Editing a nanobody against a DUF1934 family protein

The target is a DUF1934 family protein from Lactobacillales, possibly a single domain of it. The site is a surface of beta strands and adjoining loops, mixing hydrophobic and aromatic side chains with some polar and charged ones.

Target sequence: MQLSEKEIEIVAHEAVATSFVIERFDVPEQLSSLMFRLDVSDHPIDIALIYDSQYNLRAELTGISSKKRFIISEDEMIASNGTKVGTIPAGEWLMALQIAGKPQDKHWACRYTIEGFRSDDII

Starting nanobody: QVQLVESGGGSVQAGGSLRLSCAASGSTHLILLMAWFRQAPGKGREGVAVIDRFGGYEDAVKGRFTISQDNAKNTLYLQMNSLKPEDTAMYYCAAAGPGKLSGYVTFNNGDYYWGQGTQVTVSS

The two are predicted to dock like this:
Amino acid sequence: MQLSEKEIEIVAHEAVATSFVIERFDVPEQLSSLMFRLDVSDHPIDIALIYDSQYNLRAELTGISSKKRFIISEDEMIASNGTKVGTIPAGEWLMALQIAGKPQDKHWACRYTIEGFRSDDII
Amino acid sequence: QVQLVESGGGSVQAGGSLRLSCAASGSTHLILLMAWFRQAPGKGREGVAVIDRFGGYEDAVKGRFTISQDNAKNTLYLQMNSLKPEDTAMYYCAAAGPGKLSGYVTFNNGDYYWGQGTQVTVSS
């Protein structure tokens, strides 16, 4: 089931060496896996962090320069590298995307989707 | 919940140096940004330097102040060199995590937890 689909646009101001984009999304009960798809233009994401509704760190991914797909799951056979295996608690989750101060005068964009899967779903 | 305790303030003559420390405790793994702010009497609070979780940093006092952190001890530092009387202010440590942040975040618009501050006084 699709949980979120968004396009983020940021117009850079003056030289900013430290910045994050914080995206929030809701996760319903009884999911076993979440699939993330990110499509980044212009500047890479240096680091993507995913926190669950209990503020546990569930993913830390580096060097996302274009398209990236990864899965957070309670099943270690399905979970992607850079994720923490464990249950998928319902509630508000957070995604933090670090946009380090590289070229300063450019437009940054990222399109993303988040899909949820139950244990009996085919991924 | 994050608690911040500053130390290292004091009085120094112009041209001197001080090193400020900020000890963070509590849910420190949630901290995405740490910063130093200062407020001189009769003025607004202004950003001095910021560092993110991953070593990205920005400072407002060109070449004289250096922000850093100790990876193992949840401690933020501000090395202050070539101090001038205009640097006299209360210096505040600040921290922000995902629970207090939303959208596009910079150090100037962060929603921070604040320390109590440490006084720096620079005499002529």

Numbering is sequential along each chain and follows no antibody scheme. Every structure here is computed, and every verdict on binding comes from a predicted interface rather than a measurement. Each round edits the working design, the best nanobody so far, and is compared with it.

Round 1. If p.Leu32Tyr/p.Gly56Leu were made, would you call the nanobody a stronger or weaker binder? Result: weaker, by prediction. Binder Leu32 in CDR1 rests against target Phe20, and Gly56 in CDR2 only grazes target Thr18. Both edits add bulk, which may crowd the interface, but the variant cannot be placed reliably and neither edit can be singled out. Both are dropped.

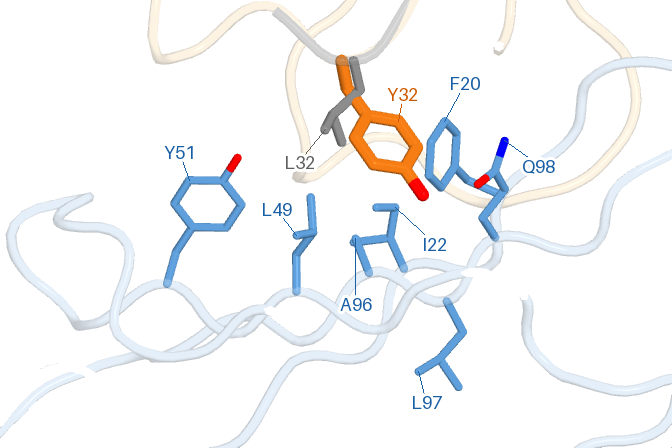
The p.Leu32Tyr edit, laid onto the earlier pose near target Phe20, Leu49 and Tyr51, with the old side chain gray, the new one orange and target residues blue. Each close-up shows one of several predicted models, with close polar atoms joined by dashes; only those that persist from model to model count as bonds in the text.

Round 2. What is the effect of p.His29Phe/p.Glu58Ile on binding? Result: negative, as modelled. Binder His29 in CDR1 brushes target Tyr51 and Tyr55, while Glu58 in CDR2 skims target Ala15 through Thr18. Both polar side chains become hydrophobic, and no dependable pose emerges. Such light contacts do not explain the loss, and the pair is set aside.

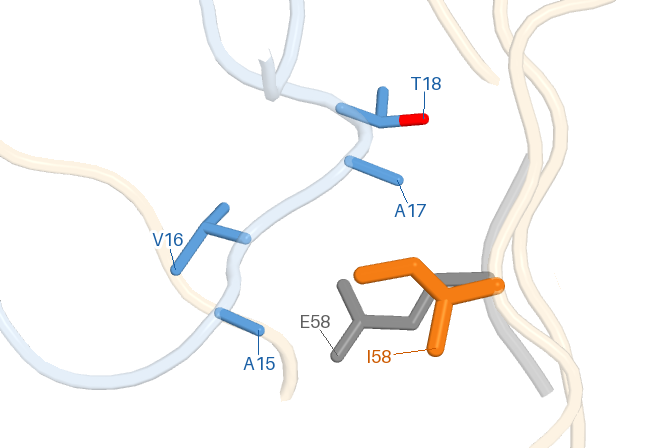
The p.Glu58Ile edit, laid onto the earlier pose beside target Ala15, Val16, Ala17 and Thr18.

Round 3. Is p.Leu33Tyr expected to be affinity-enhancing or affinity-reducing? Result: expected to be enhancing. Like the leucine, binder Tyr33 in CDR1 lies against target Thr18 and Phe20, and its ring may cover them more fully. Elsewhere, binder Phe54 reaches target Thr62 and binder Ser102 hydrogen-bonds to target Arg24. Binder Arg53 and Pro98 lose touch with target Tyr51, and Pro98 loses its backbone bond to target Arg24. Tyr33 joins the working design.

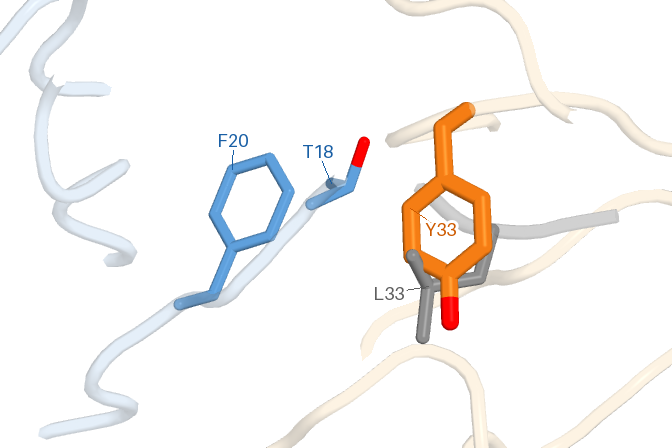
The p.Leu33Tyr edit with target Thr18 and Phe20.

Round 4. After p.His29Tyr/p.Tyr33Val, how well does this nanobody bind? Result: probably far less well than before. In the working design, binder His29 now hydrogen-bonds to target Tyr51 and to the backbone of target Tyr55. Tyrosine may not reproduce that geometry, and valine at 33 offers target Thr18 and Phe20 much less surface. Either could account for the variant's uncertain pose, and neither is kept.

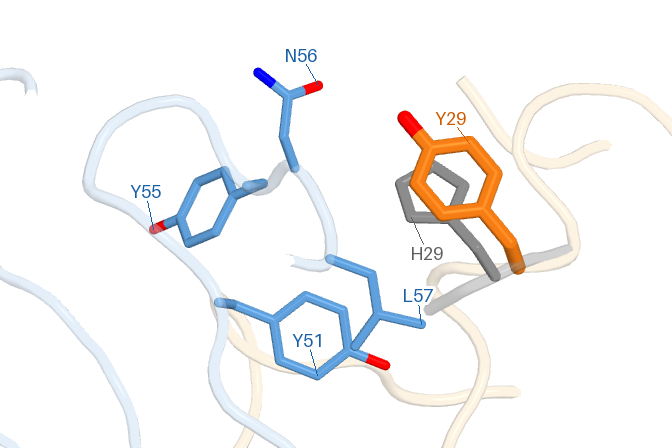
The p.His29Tyr edit with target Tyr51, Tyr55, Asn56 and Leu57.

Round 5. Would p.Pro98Ala hurt how this nanobody sticks to the target? Result: no, it is predicted to help. Binder Pro98 in CDR3 touches target Leu94, whereas alanine touches both Leu94 and Tyr51. Binder Leu32 also gains contact with target Ala96, and binder Leu101 with target Ile22. Removing proline's ring plausibly lets the loop settle more closely. Ala98 is carried forward.

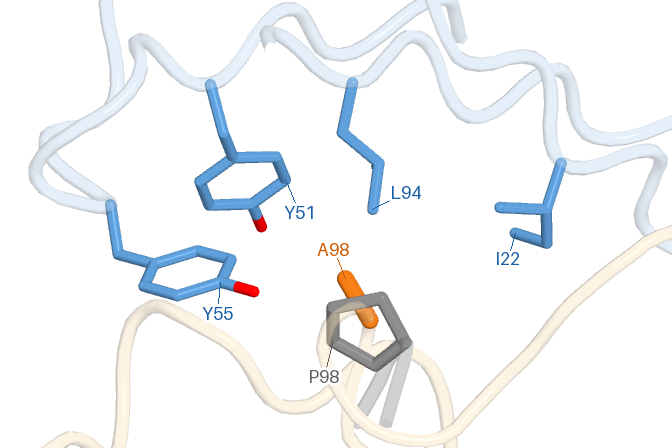
The p.Pro98Ala edit with target Ile22, Tyr51, Tyr55 and Leu94.

Round 6. Would p.Ser102Phe be considered an affinity-maturing change? Result: no, it sharply erodes predicted affinity. Binder Ser102 in CDR3 sits at the fringe of target Ile22 and Arg24, and with phenylalanine the complex has no convincing arrangement. A large ring may disturb the neighbouring binder residues, which hydrogen-bond to those same target residues. Serine stays.

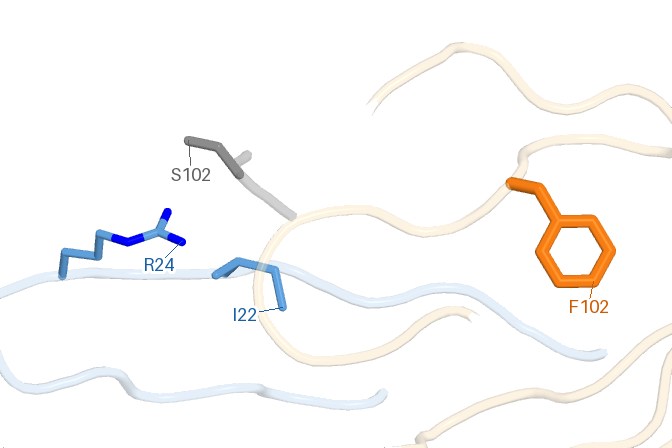
The p.Ser102Phe edit, laid onto the earlier pose near target Ile22 and Arg24.

Round 7. With p.Leu30Val/p.Leu101Asp, would you call the nanobody stronger or weaker? Result: much weaker, by prediction. Binder Leu30 in CDR1 spans target Tyr51 and Tyr55, but the shorter valine reaches only Tyr55. In CDR3, Asp101 keeps the backbone hydrogen bond to target Arg24 but loses leucine's contact with target Ile22. Binder Arg53 regains a hydrogen bond to target Tyr51, apparently too little to offset the lost hydrophobic packing. The blame cannot be divided, and both leucines remain.

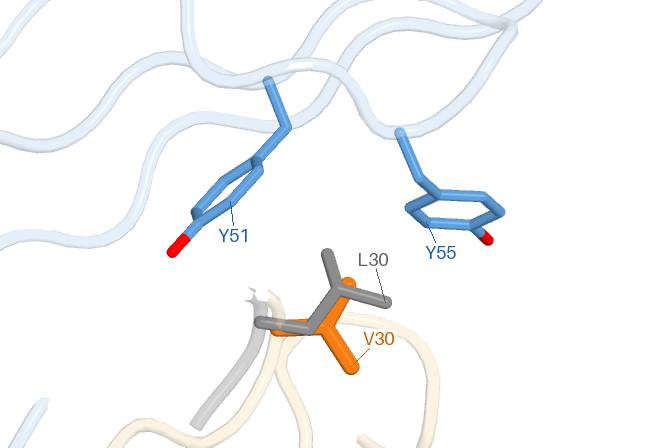
The p.Leu30Val edit with target Tyr51 and Tyr55.

Round 8. What does p.Asp52Thr/p.Gly103His do to binding? Result: the computed effect is negative. Binder Asp52 in CDR2 hydrogen-bonds to target Gln98, which threonine merely touches. In CDR3, His103 keeps glycine's backbone pairing with target Ile22 and adds hydrogen bonds to that residue's backbone and to target Glu23. However, binder Tyr33 leaves target Thr18, and binder Gly99 loses its backbone bond to target Arg24. New hydrogen bonds do not guarantee a better interface, and the pair is dropped.

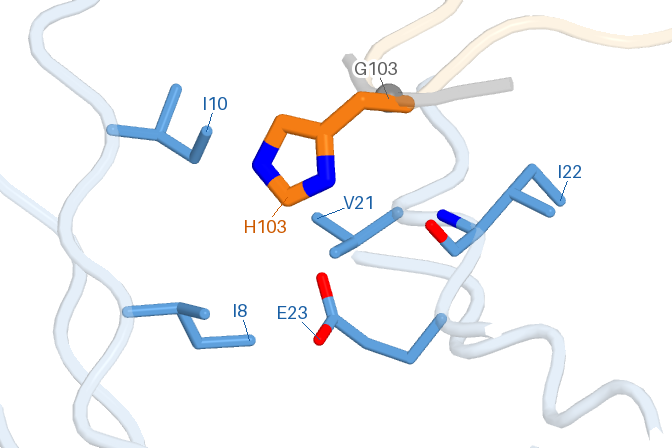
The p.Gly103His edit with target Ile10, Val21, Ile22 and Glu23.

Round 9. Should p.Leu32Asp/p.Val105Leu enhance or reduce affinity? Result: it is expected to reduce it greatly. Binder Leu32 nestles against target Phe20 and Ala96, a nonpolar setting that would poorly suit a charge. Binder Val105 in CDR3 pairs backbones with target Phe20, and leucine favors a strand conformation less than valine does. Either edit could be responsible, and there is no trustworthy pose to inspect. Neither is retained.

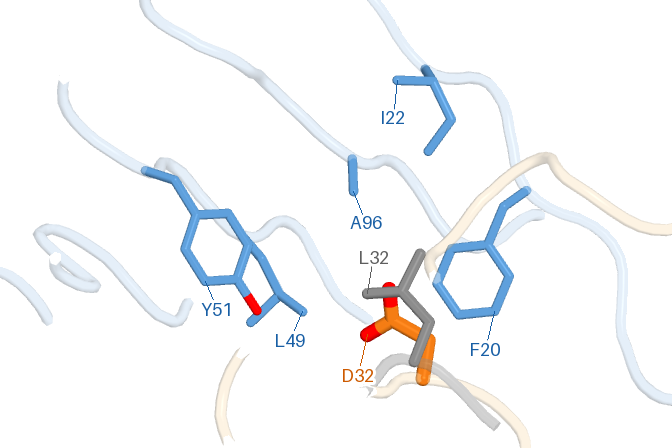
The p.Leu32Asp edit, laid onto the earlier pose near target Phe20, Ile22 and Ala96.

Round 10. How well does the nanobody bind after p.Val105Asp/p.Thr106Val? Result: probably much less well than before. These CDR3 residues follow a target strand, binder Val105 pairing with target Phe20 and binder Thr106 leaning on target Val16. Aspartate is a poor strand former, and valine removes threonine's hydroxyl. The variant finds no well-defined placement, and the two effects cannot be separated. The working design stands.

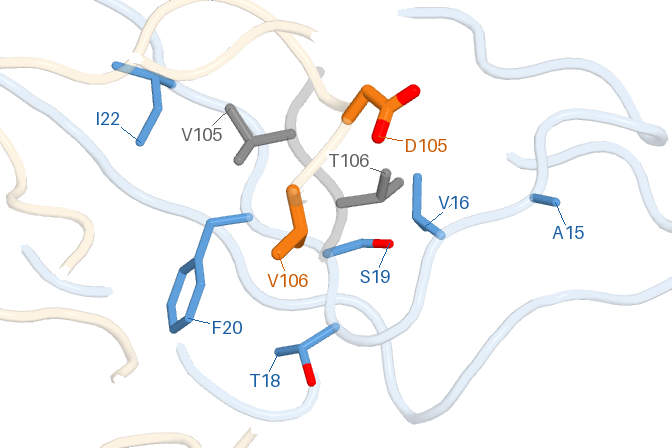
The p.Val105Asp/p.Thr106Val edits with target Val16, Thr18, Ser19 and Phe20.

Round 11. Would p.Gly103Ser hurt the nanobody's hold on the target? Result: yes, it is predicted to hurt. Binder Ser103 preserves the backbone pairing with target Ile22, but binder Ala98 parts from target Leu94 and binder Gly99 loses its bond to target Arg24. That bond also disappeared in the His103 variant, suggesting that a side chain here alters the preceding stretch of CDR3. Glycine is kept.

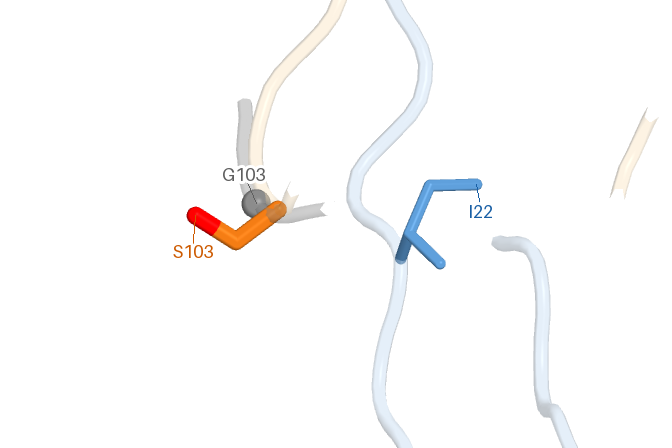
The p.Gly103Ser edit with target Ile22.

Round 12. Does p.Arg53Lys/p.Gly99Trp count as affinity maturation? Result: yes, predicted affinity rises substantially. In CDR2, binder Lys53 keeps arginine's salt bridge to target Glu60 but gives up contact with target Leu49. In CDR3, binder Trp99 keeps glycine's backbone bond to target Arg24 and spreads its rings across target Tyr51, Tyr55, Glu92, Trp93 and Leu94. Covering this largely aromatic and hydrophobic patch is a plausible source of the gain, though the round does not separate the edits. Both enter the working design.

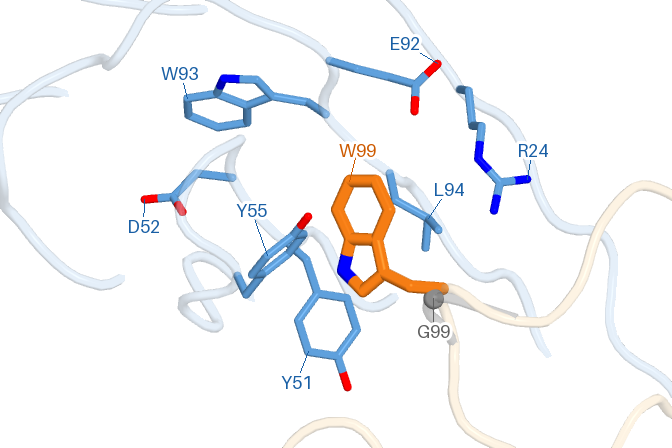
The p.Gly99Trp edit with target Arg24, Tyr51, Tyr55, Glu92, Trp93 and Leu94.

Round 13. Would p.Tyr104Leu give a stronger or weaker binder? Result: a far weaker one, as modelled. Binder Tyr104 in CDR3 lies against target Ile10, Ser19 and Ile99, whereas leucine meets Ile10 and Val16, and the whole pose shifts. Binder Phe54 gains target Phe20, but binder His29 loses its hydrogen bonds and binder Trp99 leaves target Tyr51. The tyrosine seems to help position the entire nanobody, and it stays.

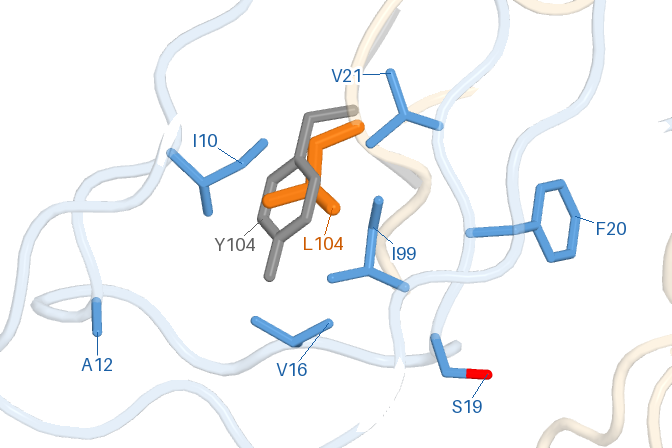
The p.Tyr104Leu edit with target Ile10, Val16, Ser19 and Ile99.

Round 14. What, is the effect of p.Gly103Phe on binding? Result: negative in the prediction, and strongly so. Binder Phe103 keeps the pairing with target Ile22 and reaches target Ile10, while binder Asp52 gains contact with target Thr18. Yet binder Ala98 loses target Leu94, and binder Trp99 loses its backbone bond to target Arg24. This echoes the serine variant, so the loop probably depends on glycine's flexibility or small size. The edit is dropped.

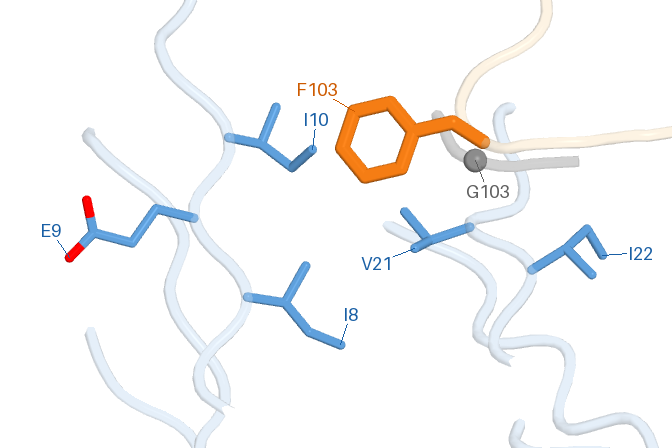
The p.Gly103Phe edit with target Ile8, Ile10, Val21 and Ile22.

Round 15. Is p.Tyr104Arg expected to enhance affinity or reduce it? Result: expected to reduce it markedly. A flexible, charged side chain replaces the binder ring that sits against target Ile10, Ser19 and Ile99, and the variant cannot be positioned with any certainty. Together with the leucine result, this suggests that neither length nor hydrophobicity alone can stand in for tyrosine. Tyr104 remains.

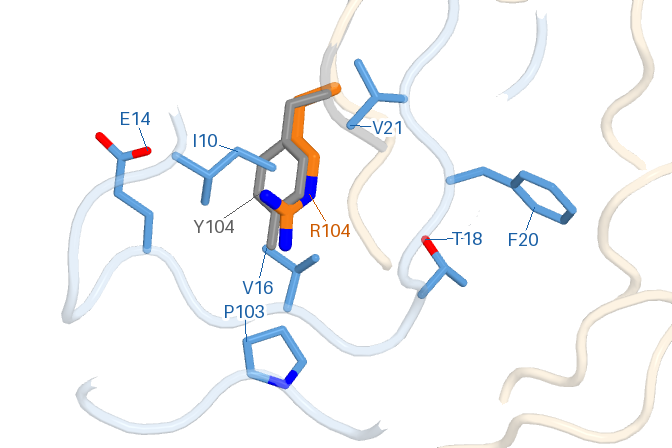
The p.Tyr104Arg edit with target Ile10, Val16, Phe20 and Val21.

Round 16. After p.Asp52Glu, how well does this nanobody bind? Result: probably far less well than before. Binder Asp52 hydrogen-bonds to target Gln98, and although glutamate keeps the charge, it yields no reliable pose. Its extra methylene may carry the carboxylate past that partner. Threonine also failed to make the bond, so reach and chemistry may both matter. Aspartate is retained.

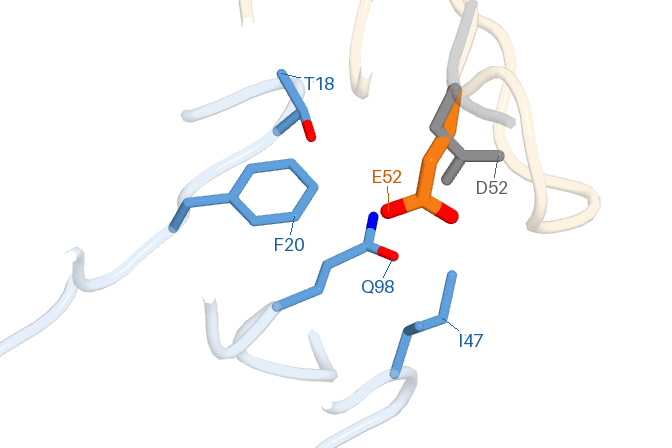
The p.Asp52Glu edit, laid onto the earlier pose near target Thr18, Phe20, Ile47 and Gln98.

Round 17. Would p.Trp99Val hurt how this nanobody sticks to the target? Result: yes, it is predicted to hurt badly. Binder Val99 keeps the backbone bond to target Arg24 and still touches target Tyr55, but no longer reaches target Tyr51, Glu92, Trp93 or Leu94. Since binder Lys53 is unchanged, this supports a major role for tryptophan's broad rings. Trp99 stays.

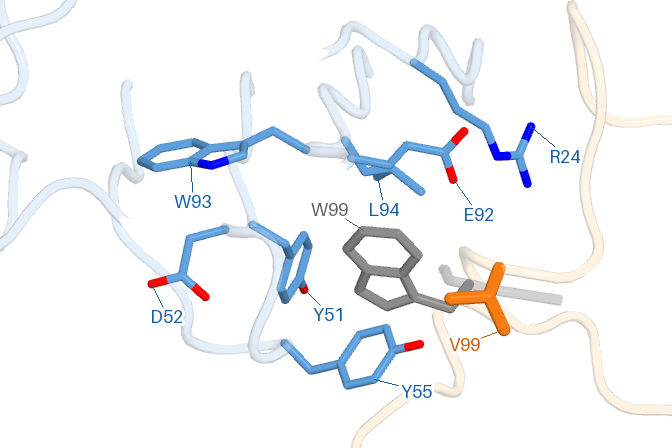
The p.Trp99Val edit with target Arg24, Tyr51, Tyr55, Glu92, Trp93 and Leu94.

The best design overall comes from round 12 and carries p.Leu33Tyr/p.Arg53Lys/p.Pro98Ala/p.Gly99Trp. It is predicted to bind far better than the starting nanobody, with a confidently modelled interface.

Final nanobody: QVQLVESGGGSVQAGGSLRLSCAASGSTHLILYMAWFRQAPGKGREGVAVIDKFGGYEDAVKGRFTISQDNAKNTLYLQMNSLKPEDTAMYYCAAAGAWKLSGYVTFNNGDYYWGQGTQVTVSS

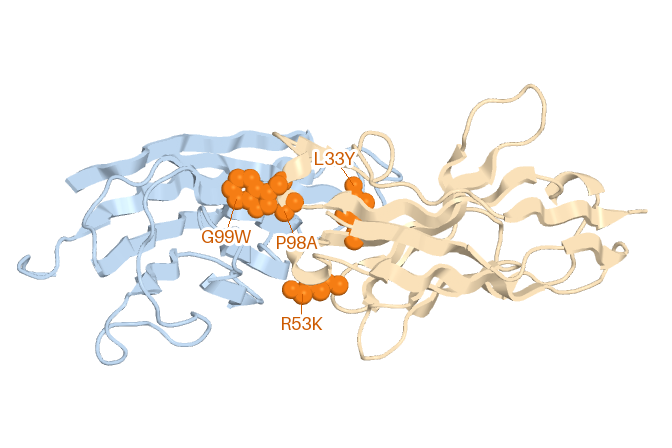
The whole final complex, with the target pale blue, the binder pale orange and the side chains that differ from the start as orange spheres.

What does this target want from a binder? The predictions favor a CDR3 whose backbone pairs with target Thr18, Phe20 and Ile22 through binder Phe107, Val105 and Gly103. They favor tryptophan at binder position 99 over the patch around target Tyr51, Trp93 and Leu94, with alanine rather than proline beside it at 98. Binder position 104 does best with tyrosine against target Ile10, Ser19 and Ile99, position 103 with glycine, and position 102 with serine rather than a bulky ring.

Outside CDR3, the predictions favor binder Tyr33 over target Thr18 and Phe20, and the short acid Asp52 facing target Gln98. A positive charge at binder position 53 meets target Glu60, though lysine's own merit is untested. Binder His29, Val105 and the leucines at 30, 32 and 101 also appear worth keeping, on the weaker evidence of paired edits. The models argue against shrinking the aromatic anchors, lengthening Asp52, putting charges on hydrophobic contacts, or adding a side chain at 103, even one that makes new contacts.